# A minibinder against a Sphingomonadaceae lipoprotein

The target was a membrane lipoprotein lipid attachment site-containing protein from Sphingomonadaceae.

Target sequence: MRIILIFVAMLALSGCSGQETVSIPLDRSGGFRDGYLVQVNRGGTVKWNGQKLDDAEFKTYVRQYAALPEGAGRLWVEFEPQAPSDRALFVRKQIVESGLCQQQRCVEGEWGAKRPVVN

Starting binder: NNIRFLRYMKKEDIRELKKQLKEIIREGKKNAKKAIRKQVKQLVPLIVVMGISYFVERDIDLRKVVKLVDRLEKGEISIDEFVDEVEKL

A model of the two together, with the target as the first chain:
Amino acid sequence: MRIILIFVAMLALSGCSGQETVSIPLDRSGGFRDGYLVQVNRGGTVKWNGQKLDDAEFKTYVRQYAALPEGAGRLWVEFEPQAPSDRALFVRKQIVESGLCQQQRCVEGEWGAKRPVVN
Amino acid sequence: NNIRFLRYMKKEDIRELKKQLKEIIREGKKNAKKAIRKQVKQLVPLIVVMGISYFVERDIDLRKVVKLVDRLEKGEISIDEFVDEVEKL
């Protein structure tokens, strides 16, 4: 019933700002990493656990990761200081649009944070 | 979704796929979702996890997939032939 109203309101707010923003919850802790890591460097390159992905590959990986069984790990994302803002927006947008954040499976970490992997 | 993304598996991915499939066969299909969650936590390459998820969701006979993976490892079939054969299952 109210999904359309929420959508219209969000569109109106976007029109006022002139620039779109997307946020992913930030975790500054030194805790364990419970899933895959996406890193966006200052050249705008996207890596998935160290593997460079082009944009089509990244979209596929994010979509497929979101479709894994309930309770699968989170997707961690880190941005190098001064990573291009348009690349950061693209990456955050794909993660949010995949449904991962609705599943509470998205998290942003500080660039280069050392996190032990859960085995 | 289709399974053709498996064309991009490297040798290490093929070996890992065989390992993970054999573990699921040993533990039983009822535990497959738990196995997928464990694979993610252990950072098994996503391409492998995607393939396993595909096979599990479609109730594909994993023993037949293992046999095809073995032929692929031995060079008896190409990666393209492997993907074609898996699609028929």

All structures and changes in binding described here were predicted, not measured.

## The aromatic pocket and its rim

The first design carried L46→T. This leucine, on binder helix 4, sat among the target's Y36, W48, Y61 and Y65. Computed binding fell steeply, leaving no reliable pose. Threonine was probably too short and polar to fill a pocket lined with aromatic rings.

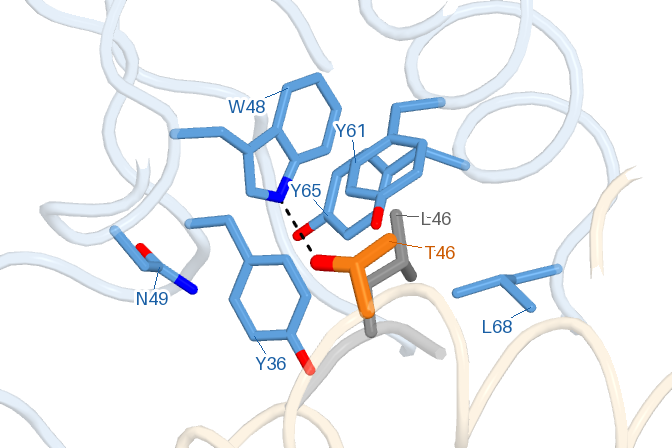
L46→T among target Y36, W48, Y61 and Y65, with the old side chain gray, the new one orange and target residues blue. Here and below, any dashes link polar atoms that lie close in one sampled model; a bond that most other predictions lack is treated as absent in the text.

V40→N/K41→L changed helix 3, where V40 rested against target Y36 and Y65, and K41 grazed D34, V117 and V118. The design ranked worse and could not be placed with confidence. An amide may have suited the tyrosine rings less well than valine, though neither mutation was tested alone.

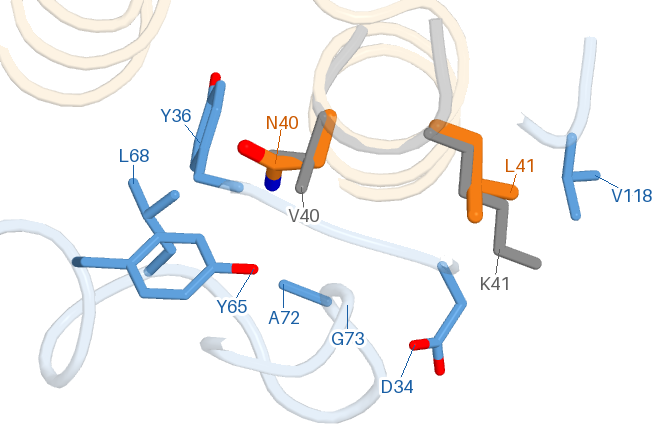
V40→N/K41→L, overlaid on the parent's pose, near target D34, Y36, Y65 and V118.

S53→V replaced a helix 4 serine that only brushed target L68. Predicted binding was much weaker, and the pose became uncertain. So slight a contact did not explain the loss, although valine's branched side chain is an awkward fit for helices.

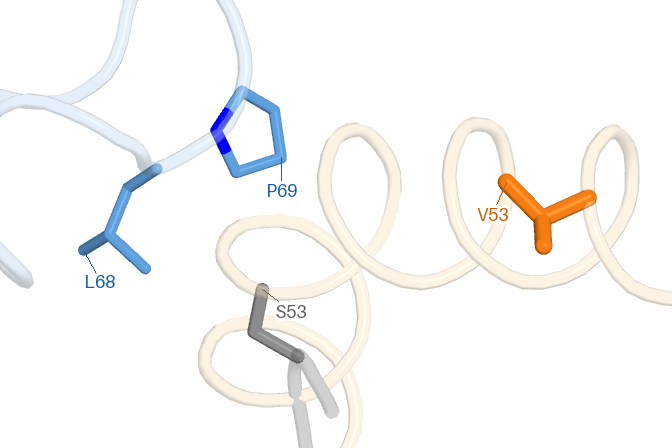
S53→V, overlaid on the parent's pose, beside target L68 and P69.

In N1→S/R37→S, the binder's terminal asparagine had scarcely reached target R63 and Q64, whereas R37 on helix 3 hydrogen-bonded to the target's E70 backbone and lay along G71 and A72. The modelled interaction weakened greatly, with no dependable pose. Serine likely could not reach that loop from position 37, but N1→S may also have contributed.

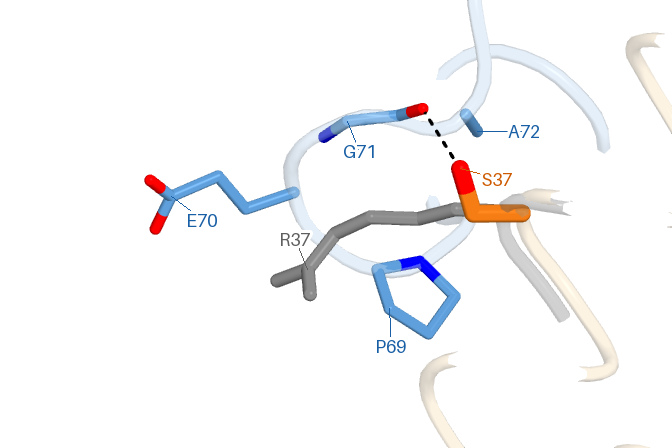
R37→S beside the target loop from P69 to A72.

L46→K exchanged the leucine enclosed by target Y36, W48, Y61 and Y65. It ranked far worse and gave no convincing complex. Lysine had the length that threonine lacked, but burying its charge was presumably costly.

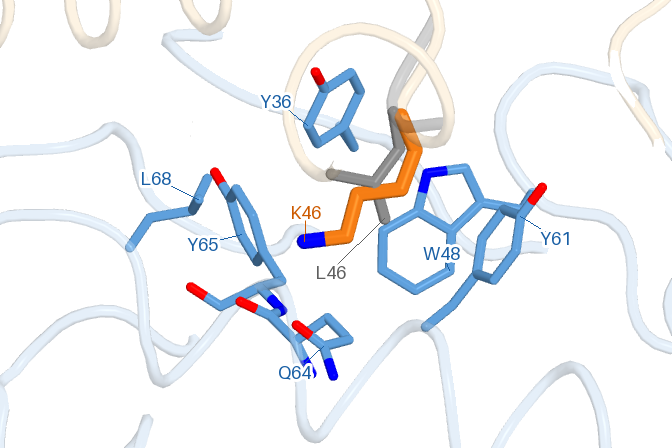
L46→K, overlaid on the parent's pose, among target Y36, W48, Y61 and Y65.

L46→M put methionine among those same rings. Computed binding rose sharply, and this design replaced the start as the parent sequence. M46 kept leucine's contacts and also reached target Q64. In this background, a flexible, unbranched, nonpolar side chain apparently fitted the pocket better.

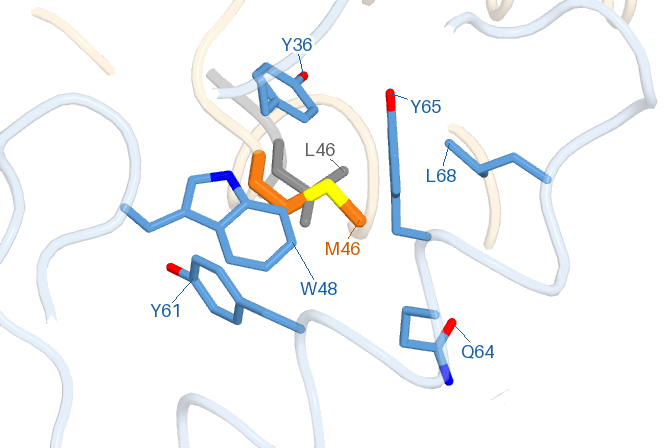
L46→M with target Y36, W48, Y61, Q64 and Y65.

## Helix 3 and its flanking loops

Q39→W altered a helix 3 residue that had no persistent contact with the target. Predicted binding became far weaker. The tryptophan found no lasting partner either, so the contacts left the drop unexplained.

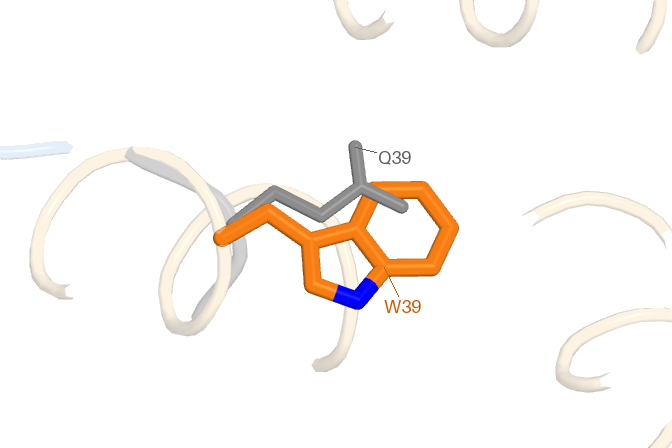
Q39→W, with no target residue near enough to be drawn.

N31→K/M46→L combined a binder loop position that did not engage the target with the methionine touching the aromatic pocket and target Q64. The design ranked far below its parent and lacked a trustworthy pose. Undoing the earlier gain at 46 was a plausible cause, though the lysine's share was unknown.

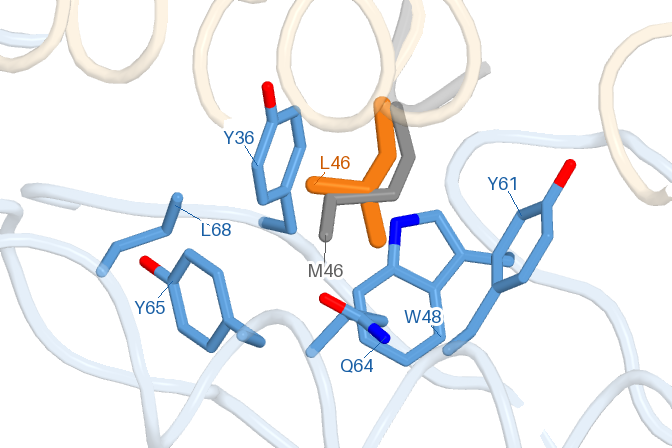
M46→L amid target Y36, W48, Y61, Q64 and Y65.

V40→N/K41→R/L43→M/M46→L came next. In the parent, V40 met target Y36, Y65 and A72, K41 skimmed G71 and the target's C-terminal tail, the loop residue L43 leaned on target Y36 and V117, and M46 occupied the pocket. Computed binding went down. The binder adopted a different pose: N40 hydrogen-bonded to target Y61, M43 moved against E57, T60 and Y61, and residue 46 lost Y36. Together, the mutations seemed to have loosened the hold around target Y36.

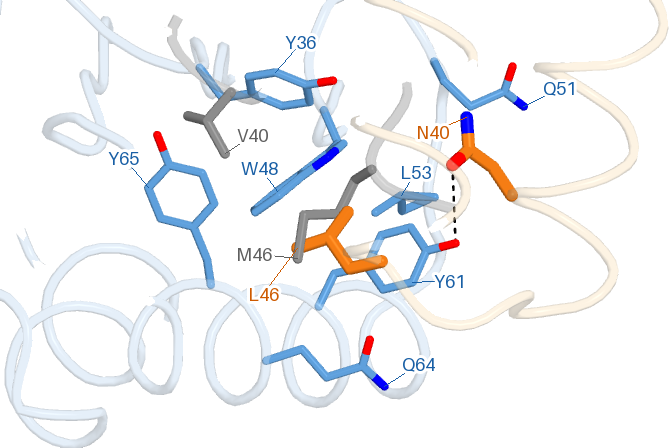
M46→L and V40→N with target W48, Q51, Y61, Q64 and Y65.

I36→A/K41→Q/L43→R/V44→L again changed binder K41 and L43, along with I36, which covered target L68 and P69 from helix 3, and the loop residue V44, whose backbone hydrogen-bonded to target Y36. The modelled interaction got much weaker, and no clear pose emerged. Alanine may have left a gap, and arginine may have been repelled by target R33, but the effects could not be separated.

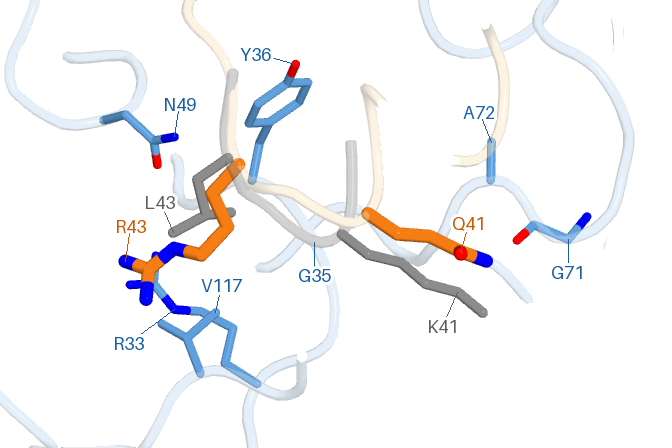
L43→R and K41→Q, overlaid on the parent's pose, near target R33, Y36, N49 and V117.

Y8→K/I36→V/Q39→W/L43→Q involved two binder residues without stable contacts, Y8 on helix 1 and Q39, plus I36 over target L68 and P69 and L43 against target Y36 and V117. Predicted binding was stronger, and all four mutations entered the parent sequence.

K8 formed a salt bridge with target E57. Q43 kept leucine's contacts while hydrogen-bonding to target R33 and N49, V36 settled against target P69, G71 and A72, and W39 made a backbone hydrogen bond to target Y36. The added polar pairings probably outweighed losses that included binder K33's contact with P69 and R37's bond to E70. No single mutation could be credited, and W39, harmful alone, was evidently tolerated in this company.

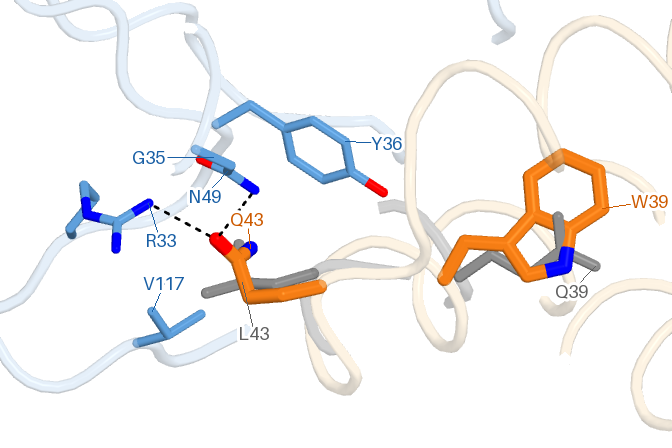
L43→Q and Q39→W beside target R33, G35, Y36, N49 and V117.

## Helices 3 and 4 around the pocket

M46→L was then made alone, at the residue contacting target Y36, W48, Y61, Q64 and Y65. It ranked far worse. Leucine retained the aromatic contacts but lost Q64, while binder V36, W39 and V40 lost their links to target G71, Y36 and N119, respectively. The pocket residue seemed to influence how helix 3 was seated.

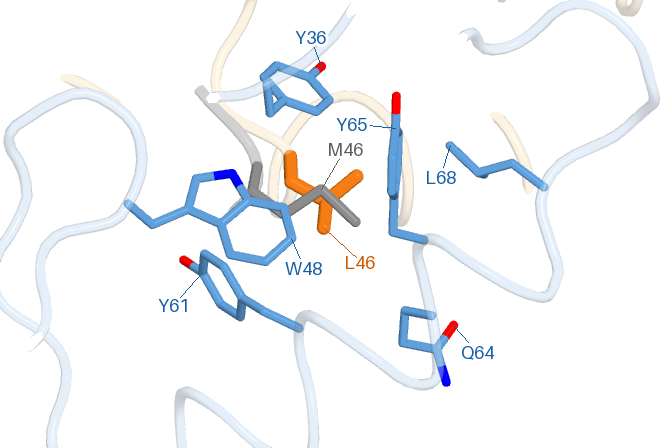
M46→L surrounded by target Y36, W48, Y61, Q64 and Y65.

V36→F/V49→E replaced the valine against target P69, G71 and A72 and a helix 4 valine touching target L68. Computed binding dropped heavily, with no credible pose. Phenylalanine could have crowded the loop, glutamate could have been a poor neighbour for leucine, or both.

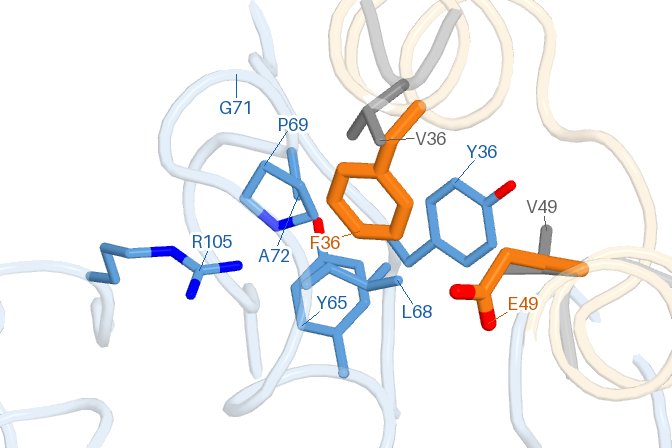
V36→F/V49→E, overlaid on the parent's pose, near target L68, P69, G71 and A72.

A35→L/M46→L paired a helix 3 alanine that had no regular target partner with the pocket methionine. The modelled interaction got stronger, making this the parent sequence. L46 again lacked the Q64 contact, and L35 made no steady contact of its own. However, binder K33, V36 and R37 regained target P69, L68 and the E70 backbone, respectively, while V36 left G71 and A72 and W39 lost its hydrogen bond.

Because M46→L alone had hurt the same parent, the rescue could be assigned to A35→L. It probably acted indirectly, perhaps by adjusting the packing of helix 3.

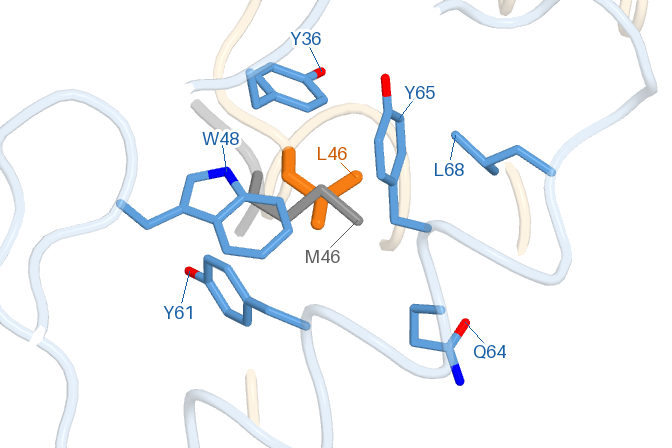
M46→L within target Y36, W48, Y61 and Y65, with Q64 nearby.

## The polar edges

K33→I/K41→T changed two helix 3 lysines, the first lying against target P69 and the second just reaching target V118. Predicted binding was much weaker. I33 still touched P69 and T41 sat more closely against V118, but binder V36 lost P69. These modest shifts did not readily account for so large a fall.

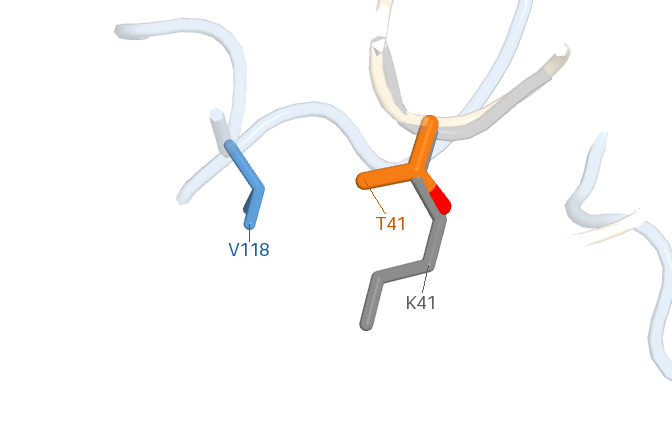
K41→T next to target V118.

In K8→M/R37→D/Q43→E/M50→K, the old residues had supplied the salt bridge to target E57, the bond to the E70 backbone, the bonds to R33, N49 and the G35 backbone, and helix 4 packing against Y61 and Q64, respectively. The design ranked far worse, and its placement was unreliable. Any of these mutations could have contributed. Carboxylates, for instance, cannot donate hydrogen bonds as arginine and glutamine do.

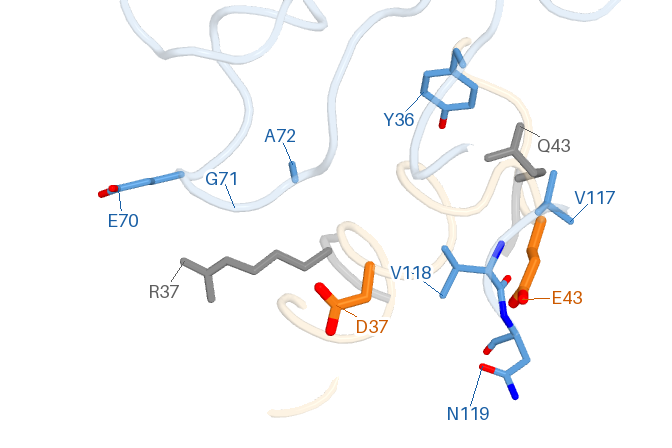
Q43→E and R37→D, overlaid on the parent's pose, near target Y36, E70, G71 and V117.

Q20→F/V40→I/Q43→G/V44→I altered a helix 2 glutamine outside the interface, the valine against target Y36, Y65 and A72, the glutamine bonded to R33, G35 and N49, and the valine whose backbone held Y36. Computed binding went down steeply, without a well-defined complex. Glycine removed the amide and may have loosened the binder loop, while the larger isoleucines may have added crowding.

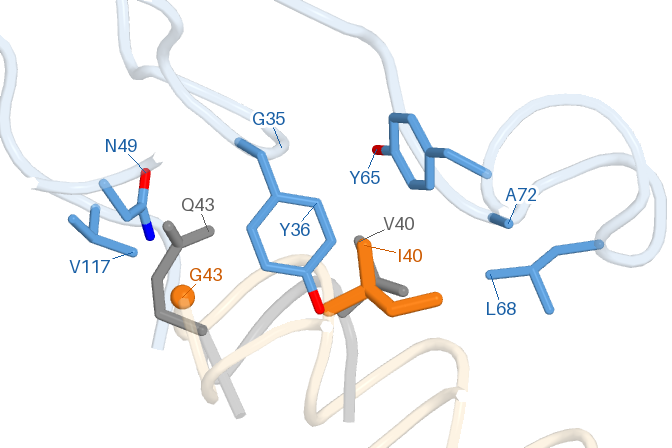
V40→I and Q43→G with target G35, Y36, N49, Y65 and A72.

K8→G/V36→I/Q43→G/G51→A changed the partner of target E57, the valine over target L68 and P69, the same hydrogen-bonding glutamine, and a helix 4 glycine with no lasting target contact. The modelled interaction was far weaker. The salt bridge disappeared, G43 only grazed target Y36 and N49, I36 kept just P69, and binder V40 lost A72. Stripping away the polar contacts was a likely cause, although no mutation was isolated.

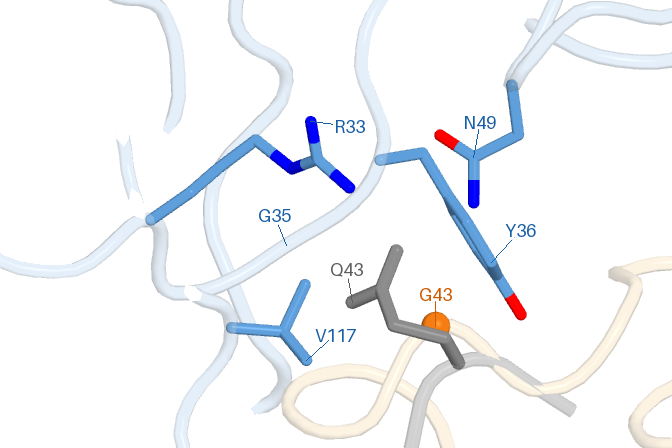
Q43→G near target R33, G35, Y36, N49 and V117.

## The interface as a whole

The best design carried Y8→K/A35→L/I36→V/Q39→W/L43→Q, with the original leucine back at 46. It ranked far better than the start, and its interface was predicted with confidence.

Final binder: NNIRFLRKMKKEDIRELKKQLKEIIREGKKNAKKLVRKWVKQQVPLIVVMGISYFVERDIDLRKVVKLVDRLEKGEISIDEFVDEVEKL

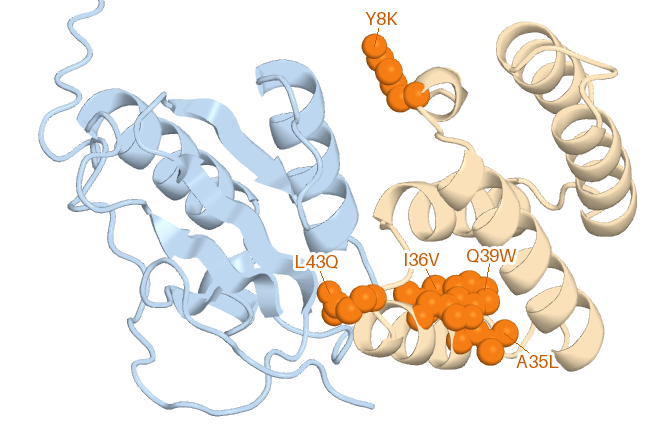
The final complex, with the target pale blue, the binder pale orange and side chains that differ from the start as orange spheres.

The predictions favored a sizeable nonpolar side chain at binder position 46, within target Y36, W48, Y61 and Y65. Methionine outranked leucine when position 35 was alanine, but leucine served well alongside L35; M46 with L35 was never tried. Around that anchor, the best design kept nonpolar V36, V40, V49 and M50 against the target's tyrosines, L68 and P69, and a backbone hydrogen bond from V44 to target Y36.

At the edges, the predictions favored designs with long polar side chains: K8 opposite target E57, K33 and R37 along the target's P69 to A72 loop, and a neutral Q43 bonding to target R33, G35 and N49. These preferences were less certain because they came from combined mutations. The clearest things to avoid were a small polar or charged residue at 46, valine at 53, and W39 introduced alone. Designs with asparagine at 40, a short residue at 37, glycine or a charge at 43, or a charge at 49 or 50 also ranked worse.